# Recognition of a bacterial chemoreceptor zinc-binding protein by a helical minibinder

The surface covered by the binder is built from helices. Glycine, alanine and valine make up much of its middle, with lysine, arginine and glutamate around them. It belongs to a bacterial chemoreceptor zinc-binding domain-containing protein, which a 64-residue minibinder meets with two helices and an N-terminal loop.

Target sequence: MIMDLTSAVGKHAEWKTKFRSAITKKEEMDAATIAKDNCCELGKWLHGEAKAQFGALTSYKECIQKHAAFHTEAAKVAAAINAKKFTEAEAMLGNGTGYTKVSGEVGVAIMHLKKEAGL

Starting binder: SENLSPREERALRPEIEEMIRMTRAKLREFDRKREQGESQIERWKLVDLLEDYEGMLKTLKAGL

Folding the sequences together gives this model.
């Protein structure tokens, strides 16, 4: 499978919009699934084809780590939403939080992997 | 702060800056049209994307 890594950055950036929507609608989210780094398209690719083709690259190892950290932080936002802590969840999406730090880091890691892998 | 070499940083910066430029252009075009065919949720997607790309640039400048 040919993975569009620029699109993957965008899809992970869209999580903020998904959380904003869930906060507005006061909808529960599947925090357990969000916490898993192997259920999204990028996660399936990273743990599948990419491991075989690029697993020795430092950028692949960094991308795995930052992608898992992103899903951990995203699950914390989902858990706050599920606990009906909507003001807290909204604050977690702001500047200077663990969520925004790891979102920037995973984005850079994805682009670095794209460059190093020739994709 | 040791994830990328200076050479790697220089190679990635133009791509991230282009992503920012393209997203800003899409926001300007969205606002210029003033049509009711696009929802407020679509504008939020562009704003969030722009903020994420700008955060990536800050991550790159911080030495990672």
């Amino acid at each position: 499978m040919i993975m569009d890594l620029t699109s993957a950055v965008g899809k992970h950036a869209e999580w903020k919009t998904k959380f904003r929507s869930a906060i507005t609608k006061k909808e529960e989210m599947d925090a357990a699934t969000i916490a898993k780094d192997n259920c999204c398209e990028l996660g399936k690719w990273l743990h599948g084809e990419a491991k075989a083709q690029f697993g020795a690259l430092t950028s692949y190892k960094e991308c795995i780590q930052k992608h898992a950290a992103f899903h951990t932080e995203a699950a914390k936002v989902a858990a706050a939403i599920n606990a009906k802590k909507f003001t807290e969840a909204e604050a977690m999406l702001g500047n200077g939080t663990g969520y925004t730090k790891v979102s920037g880091e995973v984005g850079v890691a994805i682009m670095h992997l794209k460059k190093e892998a020739g994709l | 702060s040791e994830n990328l070499s200076p050479r790697e940083e220089r190679a990635l910066r133009p791509e991230i800056e282009e992503m920012i430029r393209m997203t800003r252009a899409k926001l300007r075009e969205f606002d210029r049209k003033r049509e009711q065919g696009e929802s407020q949720i679509e504008r939020w997607k562009l704003v969030d994307l722009l903020e994420d790309y700008e955060g990536m640039l800050k991550t790159l400048k911080a030495g990672l």

All structures and binding effects described here, however plausible, are computed rather than measured. Each design makes substitutions in the binder that is the best design so far, and they carry forward only if the new design replaces it.

## 1. Positions 12 and 51

Changing leucine 12 to threonine and glutamate 51 to aspartate is predicted to be strongly deleterious. In the starting binder, Leu12 rests against the target's Met111, His112 and Lys115, while Glu51 pairs with target Lys16. Shorter side chains may fall short of both sites, but the variant cannot be placed reliably enough to tell.

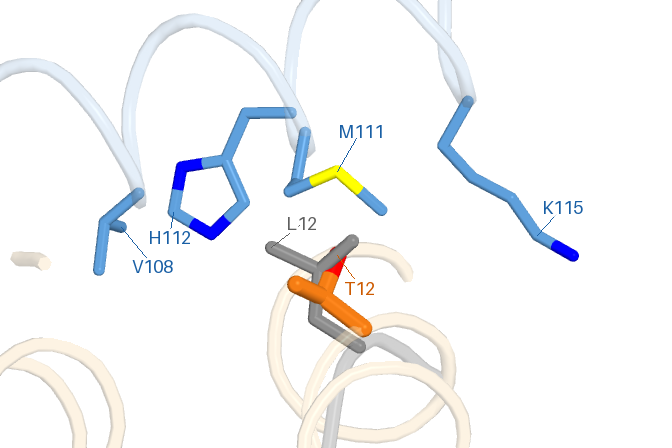
Leucine 12 (gray) to threonine (orange), with target Val108, Met111, His112 and Lys115 in blue. The close-ups each come from a single predicted structure, whose polar contacts are dashed; the description keeps to bonds found in a majority of the models.

## 2. Positions 3, 15 and 56

Together, asparagine 3 to phenylalanine, glutamate 15 to alanine and methionine 56 to isoleucine are predicted to be deleterious. Phe3 gains contact with target Glu62 and Lys66, but Ala15 gives up a salt bridge to target Lys115. Where Met56 spans the target's Val9, Gly104, Gly107 and Val108, Ile56 covers only the last two, suggesting that a branched chain fits this shallow patch poorly.

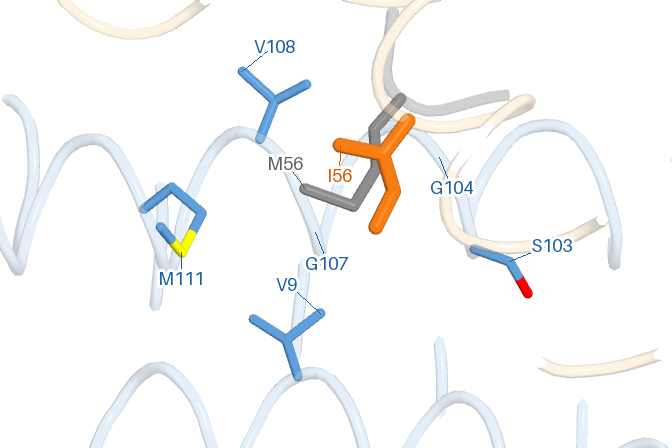
Methionine 56 to isoleucine, beside target Val9, Gly104, Gly107 and Val108.

## 3. Positions 3 and 56

Asparagine 3 to histidine with methionine 56 to asparagine has a strongly deleterious predicted effect. No dependable binding arrangement emerges. Since the binder's Asn3 only grazes the target, the likelier cause is the short, polar replacement for Met56 over a largely nonpolar surface.

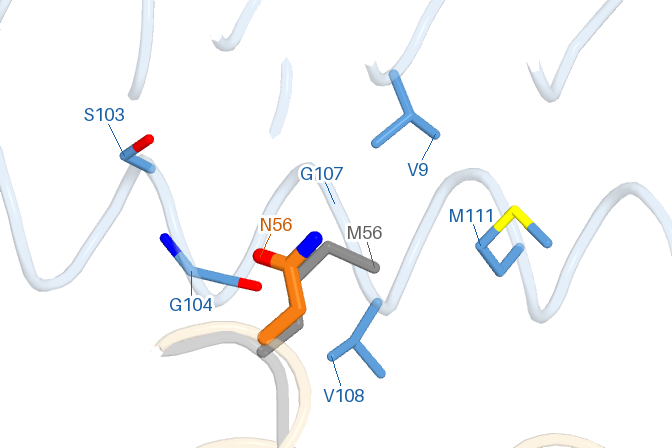
Methionine 56 to asparagine, with target Val9, Gly104, Gly107 and Val108.

## 4. Positions 4, 8 and 11

This design combines leucine 4 to methionine, glutamate 8 to histidine and alanine 11 to lysine, and is predicted to be deleterious. Met4 still touches target His112. His8 keeps the hydrogen bond to that residue and removes a like-charge pairing with target Glu116, while position 11 stays marginal. These contacts do not explain the decline.

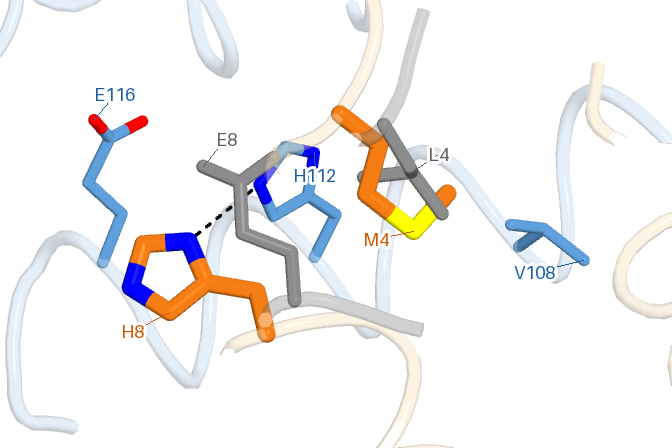
Glutamate 8 to histidine and leucine 4 to methionine, near target Val108, His112 and Glu116.

## 5. Positions 12, 45 and 56

Leucine 12 to methionine, lysine 45 to leucine and methionine 56 to glutamine are jointly predicted to be strongly deleterious. All three original residues touch the target, Lys45 at its Thr17, and the new complex is too uncertain to interpret. Glutamine approaches methionine in length, so its polarity may matter, although the other substitutions could contribute.

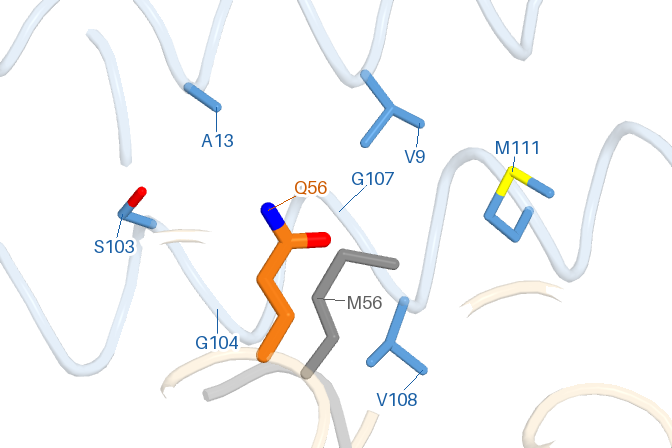
Methionine 56 to glutamine, among target Val9, Gly104, Gly107 and Val108.

## 6. Positions 8, 12 and 51

For glutamate 8 to lysine, leucine 12 to isoleucine and glutamate 51 to leucine, the predicted effect is deleterious. Lys8 forms a salt bridge with target Glu116, and Ile12 keeps leucine's partners. Leu51 loses the bridge to target Lys16, which binder Asp52 takes up. The binder's Asp48 and Met56 also lose contacts with the target's Thr17 backbone and Gly104, respectively, which may outweigh the gains.

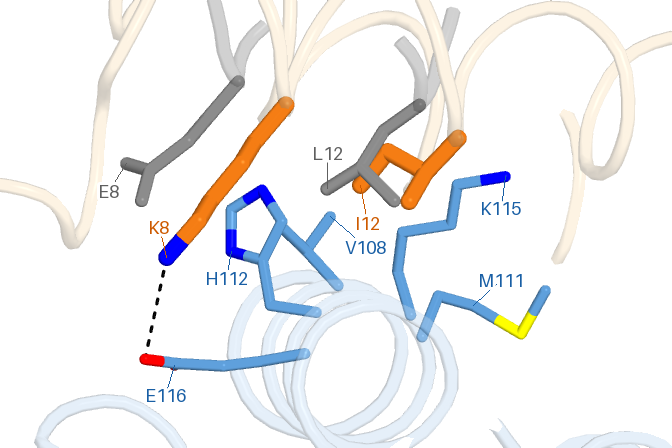
Leucine 12 to isoleucine and glutamate 8 to lysine, with target Met111, His112, Lys115 and Glu116.

## 7. Positions 15 and 56

Pairing glutamate 15 to serine with methionine 56 to isoleucine is predicted to be strongly deleterious. The binder's placement becomes uncertain. As in design 2, the substitutions remove a charged partner for target Lys115 and shorten the side chain over the target's glycines, plausibly loosening both binder helices.

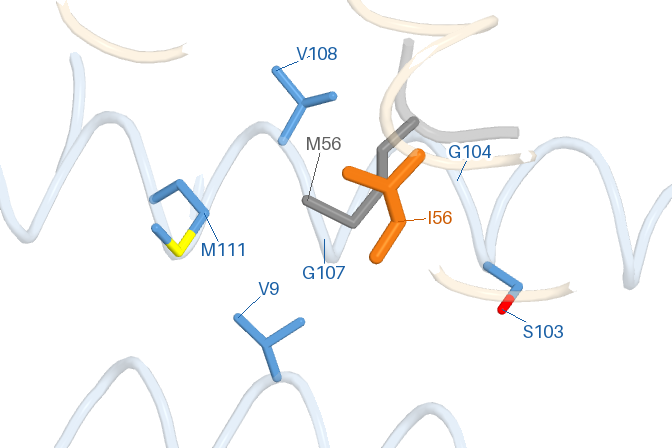
Methionine 56 to isoleucine, shown with target Val9, Gly104, Gly107 and Val108.

## 8. Positions 2 and 52

Changing glutamate 2 to asparagine and aspartate 52 to methionine is predicted to be strongly beneficial. Position 2 has no steady contact before or after. Asp52 touches target Ala13 and hydrogen-bonds to target Ser103, whereas Met52 lies against both and reaches target Val9. Replacing a charge that is costly to bury with a flexible nonpolar chain probably helps, though the substitutions are not tested separately. This becomes the best design so far.

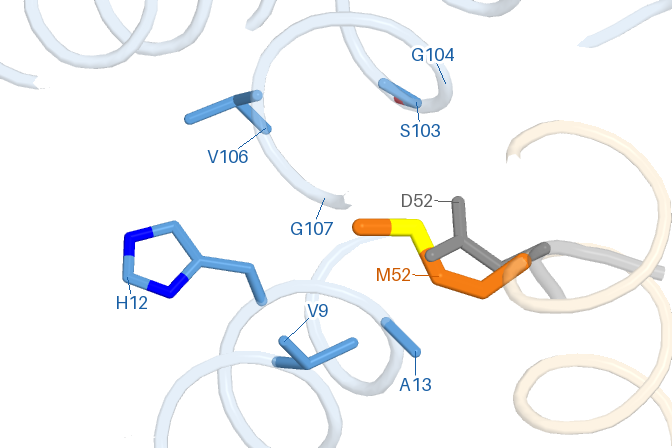
Aspartate 52 to methionine, beside target Val9, His12, Ala13 and Ser103.

## 9. Positions 1, 3 and 30

Serine 1 to aspartate, asparagine 3 to histidine and phenylalanine 30 to tyrosine are predicted to be deleterious as a set. His3 preserves the contacts with target Glu62, and position 30 stays out of the interface. Asp1 loses the hydrogen bond from its backbone to target Glu105, perhaps because the two carboxylates repel.

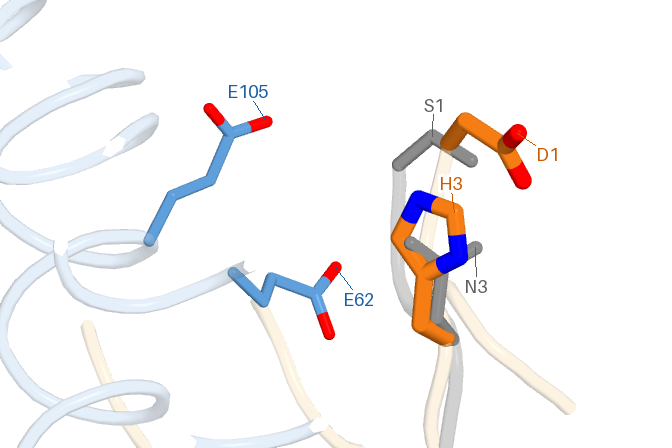
Serine 1 to aspartate and asparagine 3 to histidine, near target Glu62 and Glu105.

## 10. Positions 45 and 48

With lysine 45 to leucine and aspartate 48 to leucine, the predicted effect is strongly deleterious. Binder Asp48 hydrogen-bonds to the side chain and backbone of target Thr17 and forms a salt bridge with target Arg20. Leu48 keeps only the contact with target Lys16. Position 45 shifts from target Thr17 to Glu14, and binder Trp44 leaves Arg20. Loss of the polar network is the likeliest explanation.

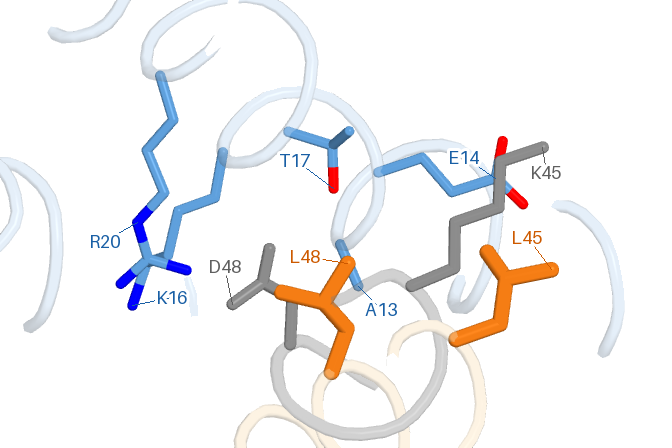
Aspartate 48 and lysine 45 to leucine, with target Glu14, Lys16, Thr17 and Arg20.

## 11. Positions 44, 52 and 56

The combination of tryptophan 44 to arginine, methionine 52 to aspartate and methionine 56 to isoleucine is predicted to be strongly deleterious. Arg44 puts a positive charge beside target Arg20, in place of an aromatic ring. Neither Asp52 nor Ile56 reaches target Val9, so repulsion and thinner nonpolar coverage may compound each other.

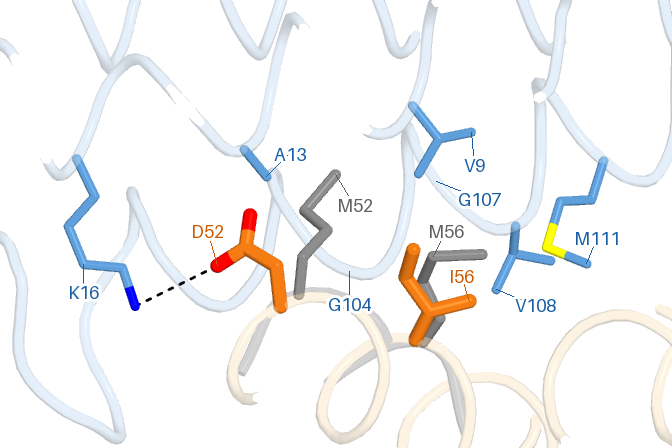
Methionine 56 to isoleucine and methionine 52 to aspartate, over target Val9, Ala13, Gly107 and Val108.

## 12. Positions 12 and 59

Leucine 12 to glutamate, together with threonine 59 to aspartate, is predicted to be strongly deleterious. Glu12 trades leucine's broad packing for a hydrogen bond to target His112. Thr59 sits against the target's Gly104, Glu105 and Val108, which Asp59 only skims. Both sites appear to prefer nonpolar contact, and Glu105 may repel the aspartate.

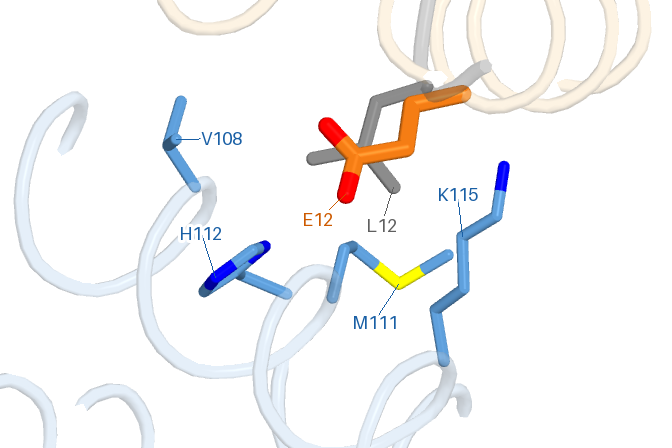
Leucine 12 to glutamate, beside target Met111, His112 and Lys115.

## 13. Positions 9, 15 and 19

Glutamate 9 to arginine, glutamate 15 to alanine and methionine 19 to histidine are jointly predicted to be beneficial. Arg9 makes no steady contact, Ala15 loses the salt bridge to target Lys115, and His19 only brushes target Thr6 and Met111. Elsewhere, binder Asn2 engages target Glu105, while binder Glu8 loses its hydrogen bond to target His112. The contacts offer no clear reason for the gain, but the Lys115 bridge seems dispensable. All three substitutions carry forward.

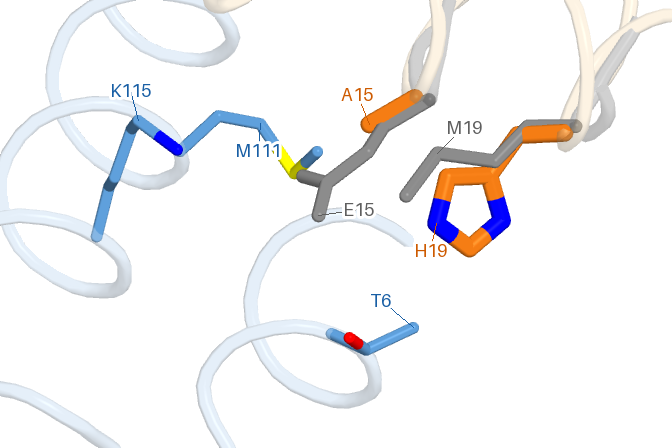
Glutamate 15 to alanine and methionine 19 to histidine, with target Thr6, Met111 and Lys115.

## 14. Positions 4 and 8

Changing leucine 4 to serine and glutamate 8 to asparagine is predicted to be deleterious. Leu4 leans on target His112, but Ser4 has no lasting contact, and binder Asn2 releases target Glu105. Asn8 removes a negative charge near target Glu116, apparently too little compensation for a looser loop.

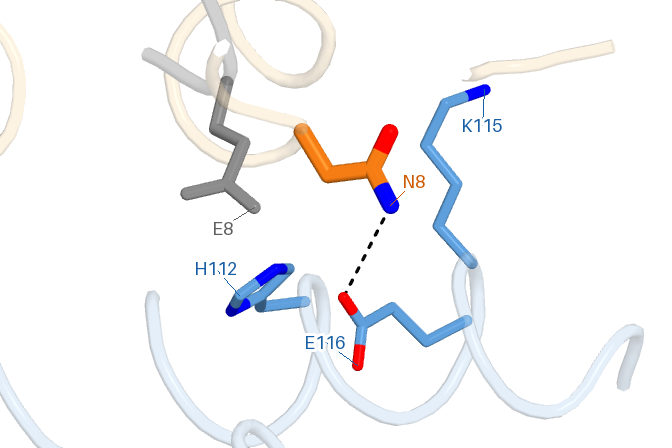
Glutamate 8 to asparagine, near target His112, Lys115 and Glu116.

## 15. Positions 4 and 55

Leucine 4 to glutamine with glycine 55 to asparagine has a deleterious predicted effect. Again position 4 leaves target His112 and binder Asn2 leaves target Glu105. Asn55 makes only glancing contact with target Thr100 and Gly104. The repeated pattern suggests that a nonpolar residue at position 4 holds the loop in place.

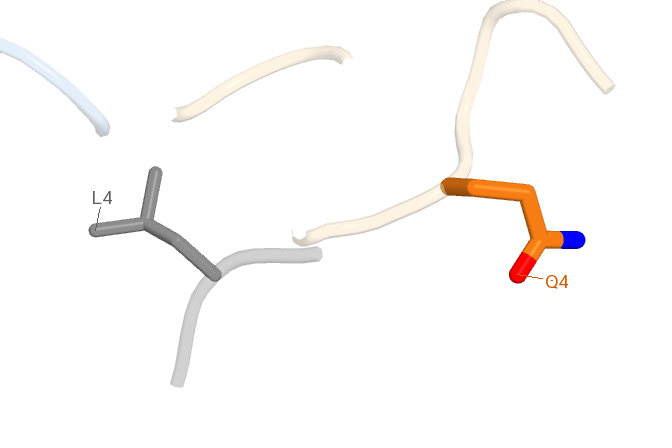
Leucine 4 to glutamine, with the old binder superimposed on the new pose.

## 16. Positions 13 and 51

Arginine 13 to isoleucine and glutamate 51 to tryptophan are together predicted to be beneficial. Position 13 has no steady target contact in either form. Trp51 exchanges a salt bridge for packing against the target's Lys16, Tyr99, Thr100 and Ser103, while binder Asp48 takes over the pairing with Lys16. The large ring probably fills space that leucine leaves open in design 6. This is now the best design so far.

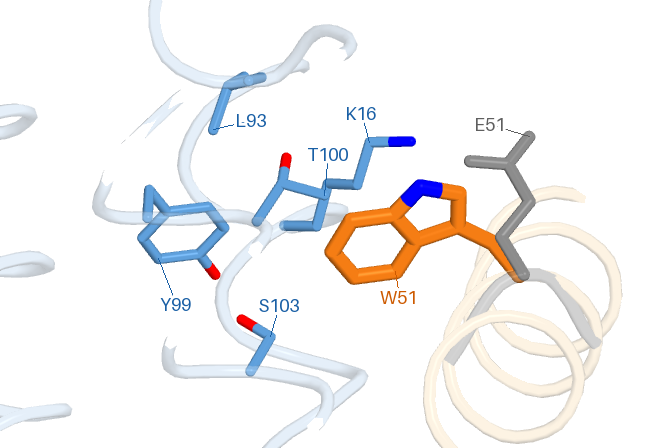
Glutamate 51 to tryptophan, among target Lys16, Tyr99, Thr100 and Ser103.

## 17. Positions 4 and 45

For leucine 4 to methionine and lysine 45 to aspartate, the predicted effect is deleterious. Met4 keeps target His112 but loses target Val108, and the binder's first two residues shed hydrogen bonds. Asp45 hydrogen-bonds to target Thr17, replacing lysine's packing against that residue and target Glu14. Either a looser loop or an acid near Glu14 could be responsible.

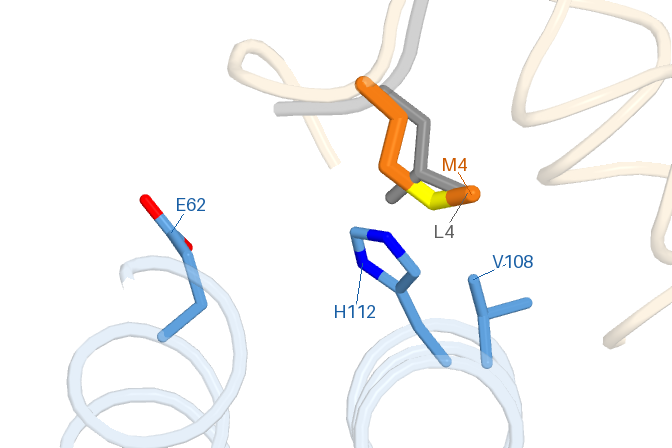
Leucine 4 to methionine, with target Glu62, Val108 and His112.

## 18. Positions 8, 53 and 56

Combining glutamate 8 to methionine, tyrosine 53 to asparagine and methionine 56 to tyrosine is predicted to be strongly deleterious. The binder's Tyr53 and Met56 both cover target Val9 beforehand. Asparagine may be too small for that role and tyrosine too bulky over the glycines, but there is no trustworthy model of the complex to confirm either idea.

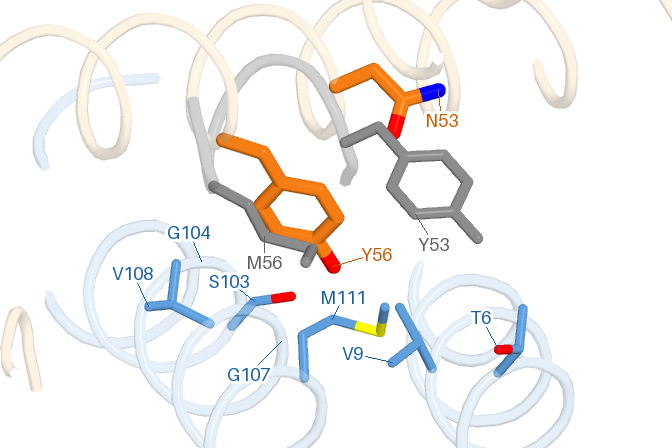
Methionine 56 to tyrosine and tyrosine 53 to asparagine, near target Val9, Gly104, Gly107 and Val108.

## What the target wants from a binder

Design 16 is the best overall, with a confidently modelled interface and far better predicted binding than the start. It carries Asn2, Arg9, Ile13, Ala15, His19, Trp51 and Met52.

Final binder: SNNLSPRERRALIPAIEEHIRMTRAKLREFDRKREQGESQIERWKLVDLLWMYEGMLKTLKAGL

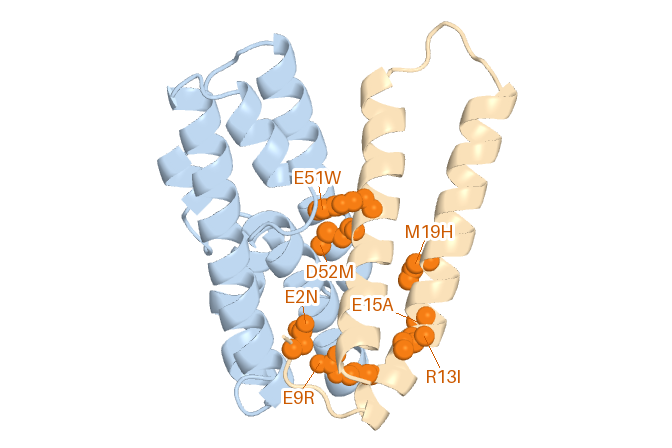
The final complex, with the target pale blue, the binder pale orange and side chains that differ from the start as orange spheres.

Because substitutions come in groups, preferences at single positions are inferred. The predictions favor long, flexible, nonpolar side chains at binder positions 52 and 56, where methionines cover the target's Val9, Ala13, Gly104 and Gly107. Beside them, they favor a large aromatic ring at 51, reaching target Tyr99. Toward the target's Lys16, Thr17 and Arg20, they favor aspartate at 48, supported by binder Trp44 and Lys45. The binder's Leu4 and Leu12 against target His112, and its Thr59 against target Val108, complete the interface.

The predictions argue against polar, branched or aromatic replacements at binder position 56, acids at 12, 52 or 59, polar residues at 4, a positive charge at 44 and a nonpolar residue at 48. Overall, they favor close nonpolar coverage of the target's small residues, with negative charge placed where it can both pair and hydrogen-bond.